The binder covered a patch of loops on a Cupin 2 conserved barrel domain-containing protein from Actinomycetes. Most of the patch was an extended stretch near the end of the target chain, where acidic and hydrophobic side chains mingled and backbone groups lay open to hydrogen bonding.

Target sequence: MIDQPDTIVTYAKDLEWQPVGPLNDQGKGIFVSLMYGDLETAGPTAFLMKYSAGVTAPPHFHGHDYYAVVVSGRFRHYLQDPDEYEVLTPGSTWFQKGNAVHGDTCVGDEDCVLSIFWPQGFDVTFIEDATP

Starting design, a helical minibinder of 93 residues: GVEEIVEEIYRLAEEYERELRRLLKQAVRLFKFVFDQADDEDKKALKKLLKEFLKLVKKGDITPEEVRKFHRKFRDFYKKIMRKAREEEEEEQ

The two are predicted to dock like this:
Amino acid sequence: MIDQPDTIVTYAKDLEWQPVGPLNDQGKGIFVSLMYGDLETAGPTAFLMKYSAGVTAPPHFHGHDYYAVVVSGRFRHYLQDPDEYEVLTPGSTWFQKGNAVHGDTCVGDEDCVLSIFWPQGFDVTFIEDATP
Amino acid sequence: GVEEIVEEIYRLAEEYERELRRLLKQAVRLFKFVFDQADDEDKKALKKLLKEFLKLVKKGDITPEEVRKFHRKFRDFYKKIMRKAREEEEEEQ
């Protein structure tokens, strides 16, 4: 059995997106495309996250810290007040401490894509119950 | 104690189907988050709720709606804690 090749390229059009929550009637929601690691187990994890235009992640927290950069779109990240920080444009970065409630919104008419790194792994807990 | 019950629910969750397993683990994570911030009175109430939750999870027939019901009960404690904290800040000002 051979290990991975020296390099692996995945073009944007070939990315596989999986939903990470409910979708509305138009198929809008939040999606993940994994780059490294695992969505269900501990350990370093990196993925792209796509918010459909206008989608909000309601108040939630994670068990661990993360670091993020905006790849495309216009994005808001906040602890309580949606406009407590300026709109994040491509190239903007942020750190989010684990076990701290925050919210996120993709603003405007275009989808938002983020690249997120989780040194200790990904999980998510919404304050409100998840709907089917 | 509480930690032992939490770990048992995590272990039992692995025996459920993927969607219900995800709901179970999320509810437990919310419980832990709220419990750590609760005062002694609320900790006692939360522990009793967790024991009820364990009973249902252990029977092997808990439904998604029952899991959501416990999630909402834990959320209600979170809201109570945040309200108390805000009221205390206002009195000190």
């Amino acid at each position: 059995m051979i290990d991975q090749p020296d390099t692996i390229v995945t073009y944007a059009k070939d990315l596989e997106w999986q939903p990470v929550g409910p979708l509305n009637d138009q198929g809008k929601g939040i999606f993940v495309s994994l780059m490294y690691g695992d969505l269900e187990t501990a350990g370093p994890t990196a993925f792209l996250m796509k918010y459909s235009a206008g989608v909000t992640a309601p108040p939630h927290f994670h068990g661990h810290d993360y670091y993020a950069v905006v790849v495309s779109g216009r994005f808001r990240h906040y602890l309580q007040d949606p406009d407590e920080y300026e709109v994040l444009t491509p190239g903007s970065t942020w750190f989010q401490k684990g076990n701290a409630v925050h919210g996120d919104t993709c603003v405007g008419d275009e989808d938002c894509v983020l690249s997120i790194f989780w040194p200790q792994g990904f999980d998510v807990t919404f304050i409100e119950d998840a709907t089917p | 104690g509480v930690e032992e019950i939490v770990e048992e629910i995590y272990r039992l969750a692995e025996e459920y189907e993927r969607e219900l397993r995800r709901l179970l683990k999320q509810a437990v994570r919310l419980f832990k988050f709220v419990f750590d911030q609760a005062d002694d009175e609320d900790k006692k109430a939360l522990k009793k709720l967790l024991k009820e939750f364990l009973k249902l999870v252990k029977k092997g027939d808990i439904t998604p709606e029952e899991v959501r019901k416990f999630h909402r009960k834990f959320r209600d404690f979170y809201k109570k804690i945040m309200r108390k904290a805000r009221e205390e800040e206002e009195e000190e000002q």

The binder's helix 2 met target residues D123 to F126 through Q26 and R29, reached target E40 through R18, and set F33 against target F61, N99 and V101. Helix 4 lay along the target from F126 onward. The structures and binding effects described here, however plausible, were all predicted rather than measured. Each step altered the current lead, the best design to that point, and was compared with it.

## Step 1: R22→N and H71→A

R22, in helix 2, only grazed target A130, while H71, in helix 4, hydrogen-bonded to the target backbone at F126, I127 and E128 and rested on D129. Changing them to asparagine and alanine was expected to hurt badly. N22 brushed target E40, A71 made no lasting contact, and binder R72 let go of target D129. Losing the histidine's hydrogen bonds was the likelier cause, though the changes were not separated.

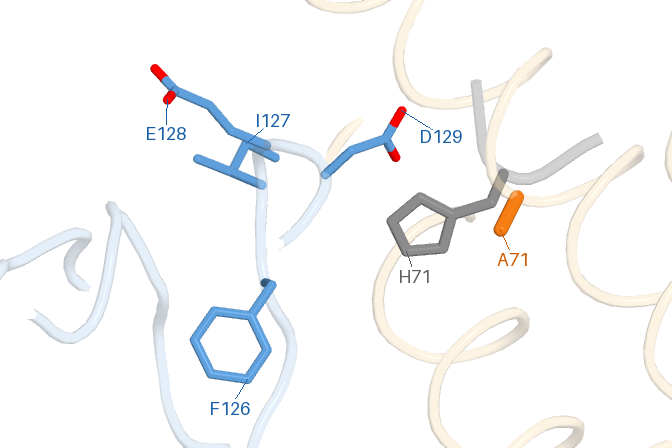
H71→A beside target F126 to D129, with the old side chain gray, the new one orange and target residues blue. Only one of the repeated predictions is pictured each time, with dashes for its possible hydrogen bonds; the text goes by what most predictions agree on, which may be fewer bonds.

## Step 2: R75→Q and Y78→F

In helix 4, R75 lay against target I127 and E128, forming a salt bridge with the latter, and Y78 also leaned on I127. The variant with glutamine and phenylalanine underperformed in silico. Both kept their packing, but neutral Q75 could not form the bridge, and binder K79 lost its own to E128. Poorer charge pairing was a plausible reason, although the missing tyrosine hydroxyl may have contributed.

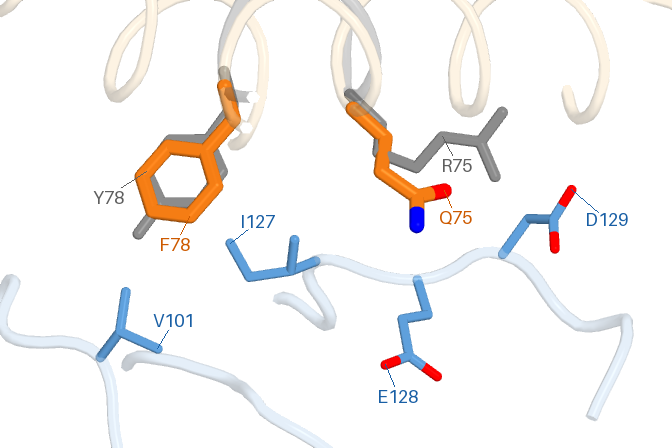
R75→Q and Y78→F with target V101, I127, E128 and D129.

## Step 3: K55→A

K55, in helix 3, had no steady contact with the target. Trimming it to alanine was expected to help, and this design became the current lead. A55 was equally remote, and binder R68 lost a hydrogen bond to the backbone of target A130, so the contacts did not explain the gain. Alanine favors helices and may have steadied the binder's fold.

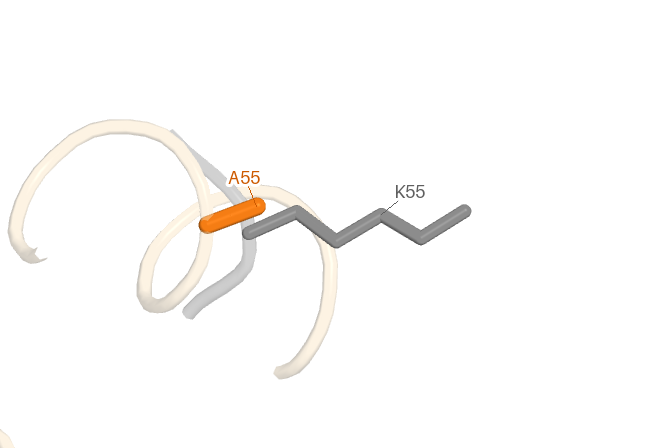
K55→A, with no target residue near enough to draw.

## Step 4: L30→V and K79→Y

L30, in helix 2, rested on target T125, and K79, in helix 4, paired with target E128. With valine and tyrosine in their places, the design underperformed in silico. Y79 lay on target I127 and hydrogen-bonded to E128, but the shorter V30 only skimmed T125 and F126. Binder R29 lost its hold on target D123 and V124, and R18 its bridge to E40. Helix 2 may have sat less snugly, though neither change was isolated.

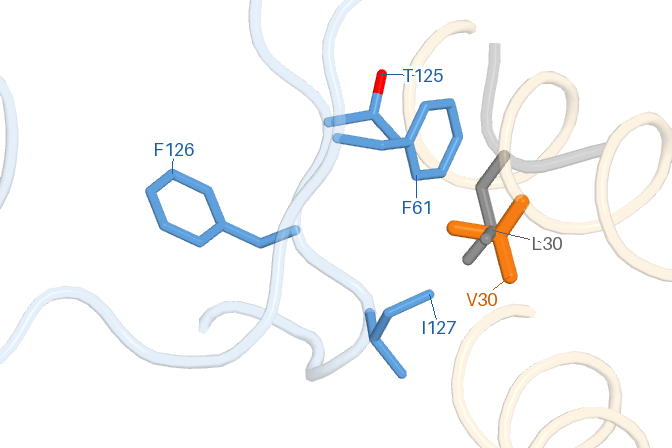
L30→V with target F61, T125, F126 and I127.

## Step 5: I5→L

I5 sat in helix 1, clear of the target. Its replacement by leucine was expected to hurt greatly. L5 made no contact either, and the interface offered no explanation. The two side chains differ only in branching, so the binder's internal packing may have been sensitive to shape here.

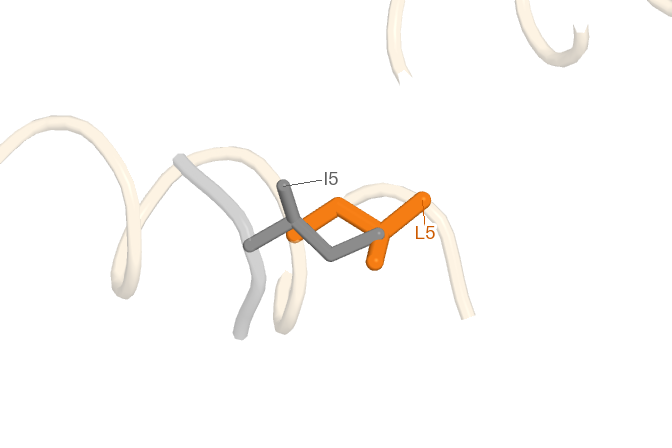
I5→L, with no target residue close enough to show.

## Step 6: R75→K

Binder R75, which touched target I127 and formed a salt bridge with E128, became lysine. In silico, the variant underperformed by a wide margin. K75 kept both interactions, and the only loss was binder R72's packing against target D129. The contacts hardly accounted for so large a drop, but arginine's broad, flat guanidinium group may have fitted in a way that a compact amine could not.

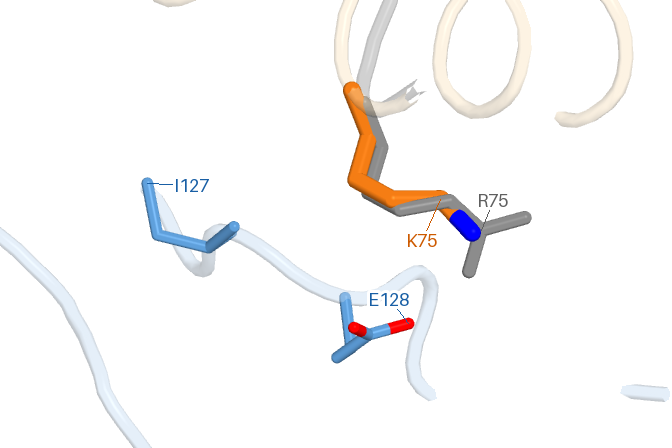
R75→K with target I127 and E128.

## Step 7: H71→E

In the current lead, H71 hydrogen-bonded to the backbone of target F126 and I127 and lay against D129. Glutamate here was expected to hurt severely. E71 found no steady partner, and binder Q26 lost its bond to target F126. Like the alanine of step 1, a charged glutamate cannot donate side-chain hydrogen bonds, and it probably also repelled the target's nearby acids.

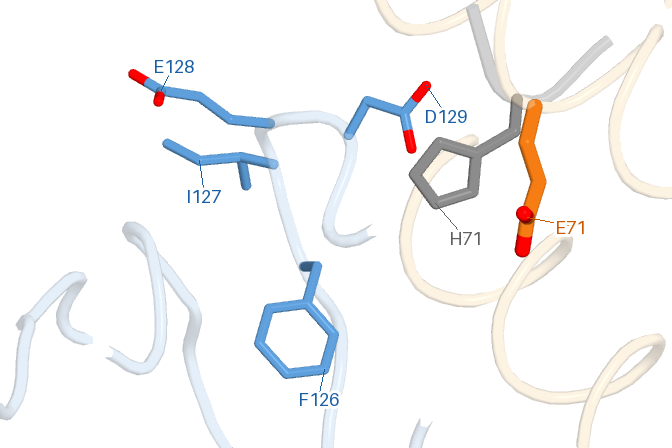
H71→E with target F126, I127, E128 and D129.

## Step 8: R72→Y

R72, in helix 4, lay against target D129 and formed a salt bridge with it. Tyrosine made little difference in silico, and the current lead stayed. Y72 only brushed target E128 and D129, but binder L23 and H71 now reached target A130, and Q26 bonded to the backbone of T131. These gains may have offset the lost bridge.

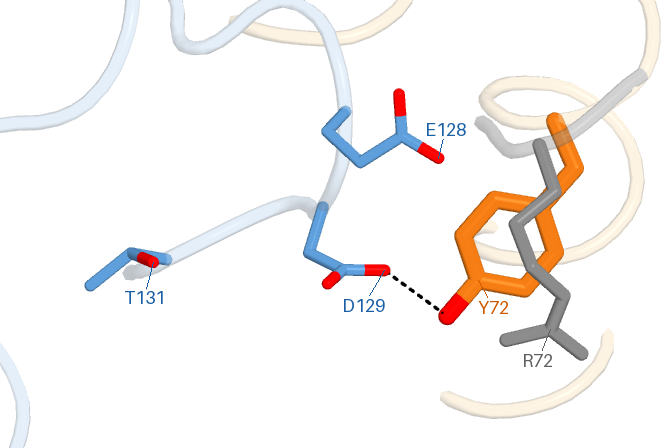
R72→Y with target E128, D129 and T131.

## Step 9: K25→H and Y78→E

K25, in helix 2, had no steady target partner, whereas Y78 rested on target I127. Histidine and glutamate at these positions were together expected to hurt heavily. The binder could no longer be placed with confidence, so no new contacts could be read. A negative charge in place of an aromatic ring, beside a hydrophobic residue on an acidic stretch, was the more obvious suspect.

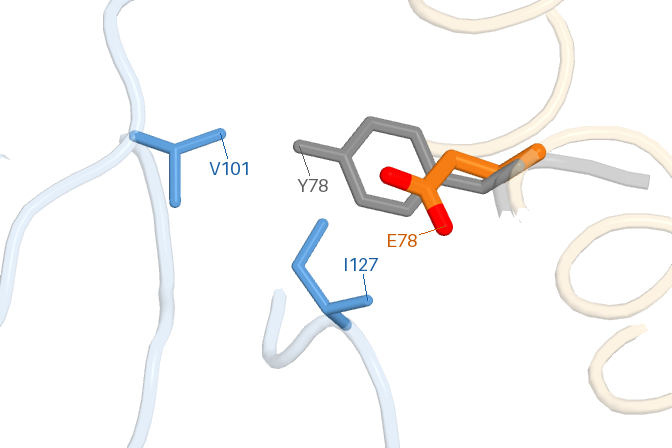
Y78→E with target V101 and I127.

## Step 10: L30→A and R72→Y

Binder L30, resting on target T125, became alanine, and R72, the partner of target D129, became tyrosine. The pair underperformed drastically in silico and yielded no reliable binding arrangement. Because R72→Y alone had been neutral, suspicion fell on L30→A, by itself or in combination. Together with the valine of step 4, this suggested that position 30 needed leucine's reach.

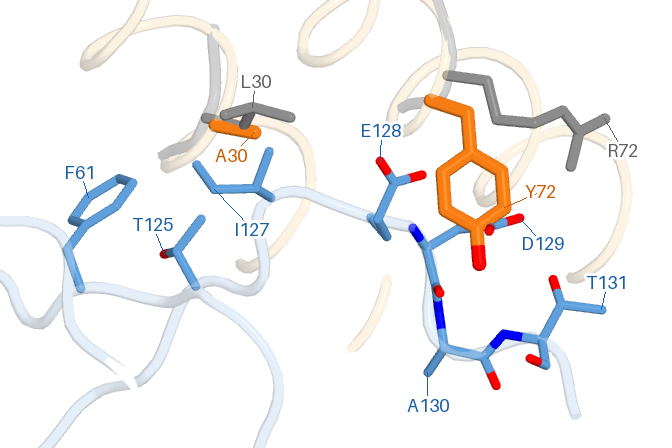
R72→Y and L30→A, laid onto the earlier design's pose, with target F61, T125 and I127 to T131.

## Step 11: Q26→H and R29→K

In helix 2, Q26 touched target T125 and hydrogen-bonded to the backbone of F126. R29 lay along target D123 and T125, bonding to T125 and the backbone of V124. Substituting histidine and lysine was expected to hurt. H26 preserved the glutamine's contacts and also leaned on F126, while K29 made only a salt bridge with D123. That bridge probably compensated poorly for the arginine's hydrogen bonds, though histidine may have shared the cost.

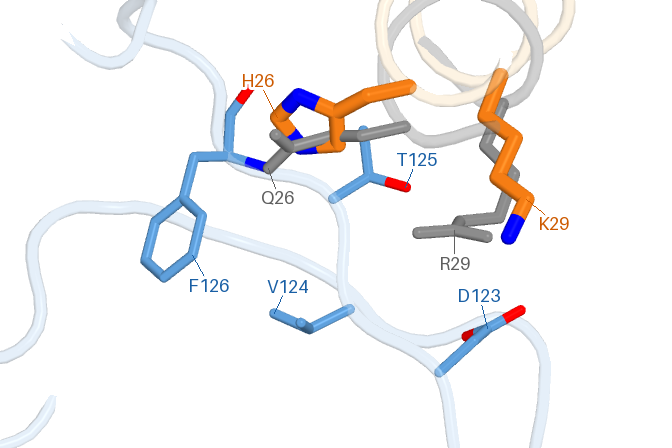
R29→K and Q26→H with target D123, V124, T125 and F126.

## Step 12: K25→I and Q26→D

Binder K25, which had no steady target contact, became isoleucine, and Q26, which engaged target T125 and F126, became aspartate. This design fell far behind the current lead in silico. I25 stayed out of contact, D26 merely grazed target V124 and T125, and binder R29 lost its hydrogen bonds to both. Aspartate, shorter and lacking the amide donor, probably could not serve the backbone, although isoleucine's part was unresolved.

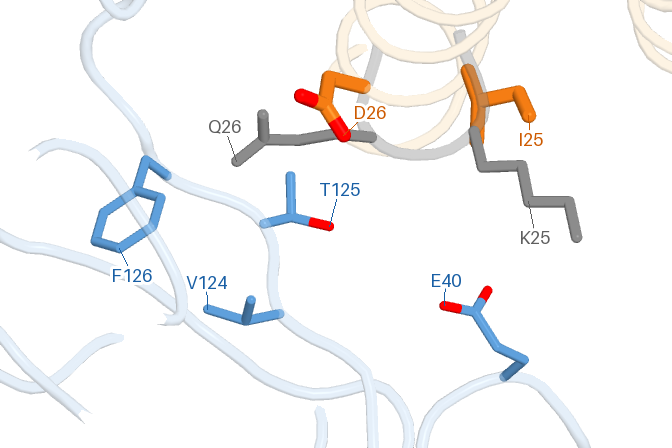
Q26→D and K25→I with target E40, V124, T125 and F126.

## Step 13: R72→K

Binder R72, salt-bridged to target D129, was changed to lysine. Although the charge was conserved, the change was expected to hurt a great deal. K72 made no lasting contact, and binder Q26 came away from target T125 and F126. Since tyrosine had been tolerated, the missing bridge alone was an unlikely cause. A large, flat group may have helped to seat this end of the target.

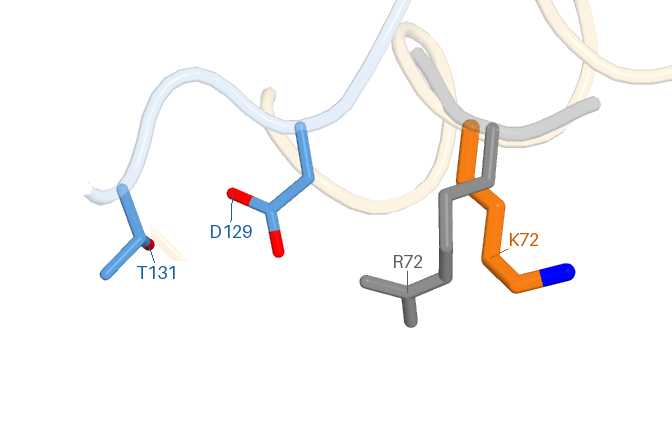
R72→K with target D129 and T131.

## Step 14: R18→Y and Q26→K

In helix 2, R18 paired with target E40, while Q26 held target T125 and F126. A large underperformance in silico followed their change to tyrosine and lysine. Y18 only skimmed E40, and K26 brushed target V124, T125 and A130 without bonding to F126. As in step 12, binder R29 lost its hydrogen bonds, suggesting that Q26 helped to position it. The lost bridge to E40 may also have counted.

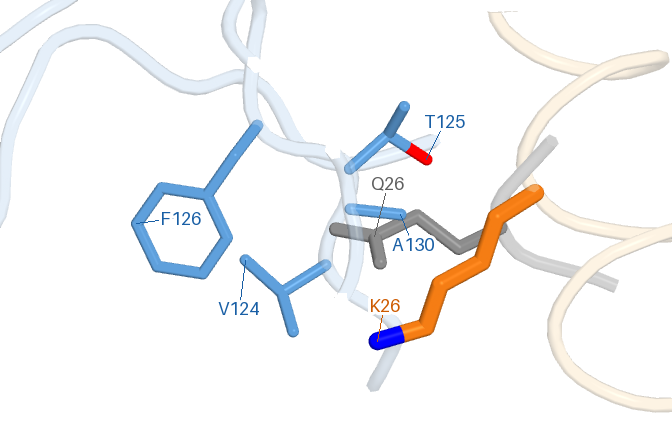
Q26→K with target V124, T125, F126 and A130.

## Step 15: R75→L

Leucine replaced binder R75, the residue that lay on target I127 and paired with E128. The change was expected to hurt sharply. L75 touched both residues but formed no salt bridge, and binder H71 and R72 lost packing against target D129. With glutamine and lysine also having fallen short, the site appeared to favor arginine's combination of length, charge and shape.

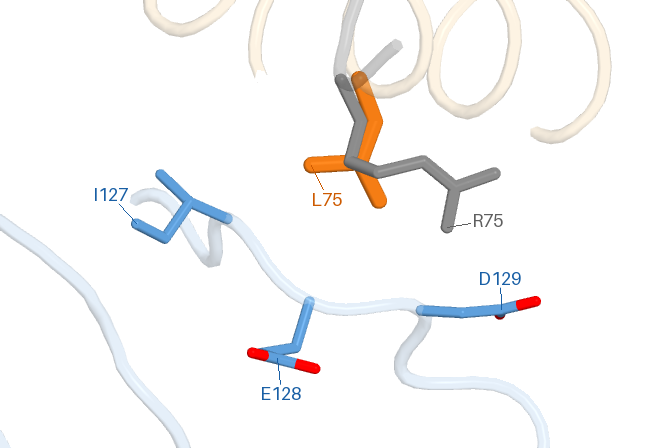
R75→L with target I127, E128 and D129.

## Step 16: R29→H

Binder R29, which ran along target D123 to T125, was changed to histidine. The result underperformed greatly in silico. H29 still touched D123 and T125 and bonded to T125, but missed the backbone of V124, as lysine had. That bond may have been important, and histidine also gave up most of the positive charge beside an acidic residue.

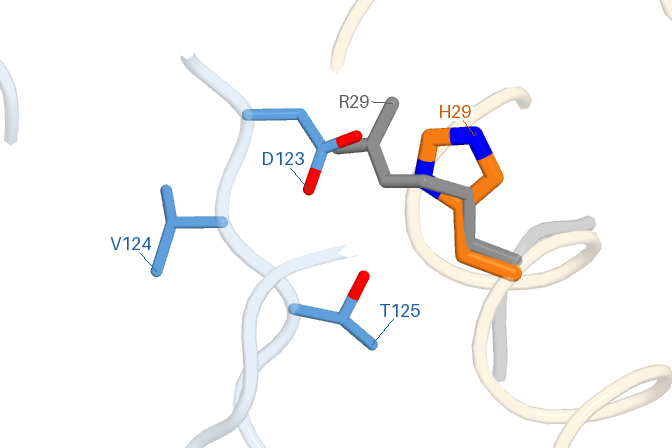
R29→H with target D123, V124 and T125.

## Step 17: R68→K and R72→K

In helix 4, R68 by now only grazed target D129, while R72 formed a salt bridge with it. Turning both into lysine was expected to hurt badly. Neither lysine held the target, and binder Q26 again lost T125 and F126. R72→K alone had produced a large drop, so little could be inferred about position 68.

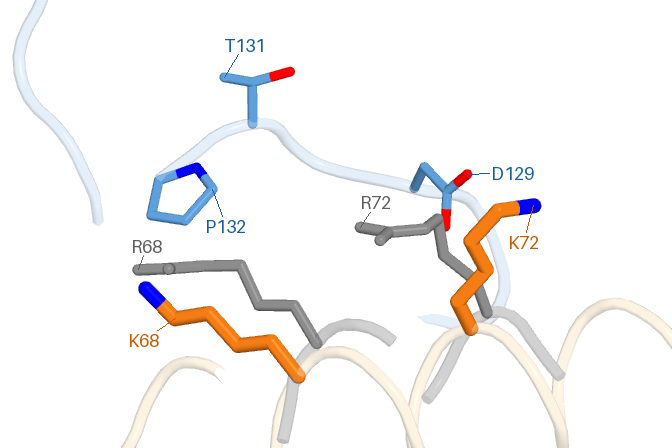
R72→K and R68→K with target D129, T131 and P132.

## Step 18: E17→D and K79→Y

E17, in a binder loop, made no steady target contact, and K79 formed a salt bridge with target E128. With aspartate and tyrosine, the design outperformed the current lead in silico and replaced it. D17 stayed out of contact, while Y79 lay against target I127 and E128 and hydrogen-bonded to E128. A ring with a hydroxyl plausibly suited this hydrophobic and acidic pair. Yet K79→Y had underperformed alongside L30→V and was never tried alone, so the credit could not be divided.

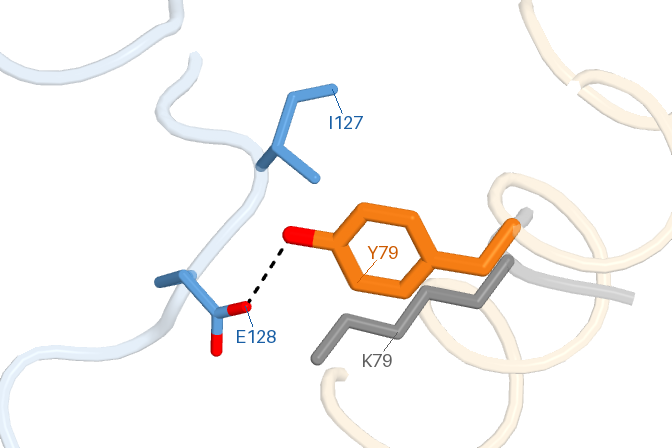
K79→Y with target I127 and E128.

## The resulting design and its target

The best design overall carried K55→A, E17→D and K79→Y. It far outperformed the start in silico, and its interface was predicted with confidence.

Final sequence: GVEEIVEEIYRLAEEYDRELRRLLKQAVRLFKFVFDQADDEDKKALKKLLKEFLALVKKGDITPEEVRKFHRKFRDFYYKIMRKAREEEEEEQ

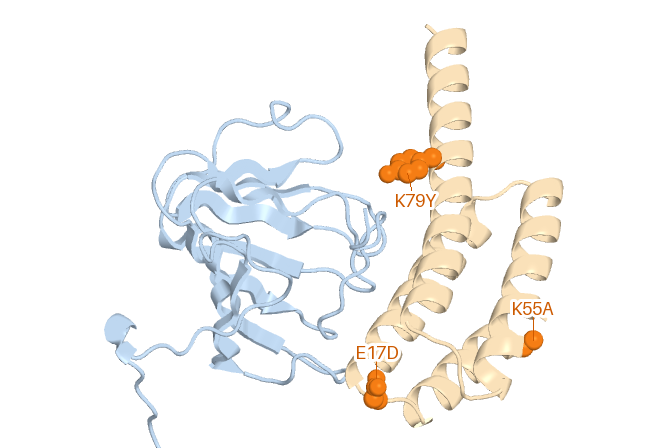
The whole final complex, with the target pale blue, the binder pale orange and the side chains that differ from the start as orange spheres.

The predictions favored a binder that gripped the target's exposed backbone from V124 to I127 with well-placed hydrogen-bonding side chains: R29, Q26 and H71. Around these, they favored arginines facing the target's acids, with R75 at E128, R18 at E40 and R72 at D129, although tyrosine served about as well at position 72. Nonpolar contact came from binder L30 near target T125, Y78 on V101 and I127, Y79 on I127 and E128, and F33, which was never varied, on F61, N99 and V101.

The predictions disfavored acidic side chains at binder positions 26, 71 and 78 and smaller ones at 30, though most of that evidence came from paired changes. They also disfavored lysine as a stand-in for arginine, most clearly at 72 and 75. Positions away from the interface, such as 5 and 55, shifted the outcome too, so the target appeared to want precise side-chain shapes on a helical frame that held them in place.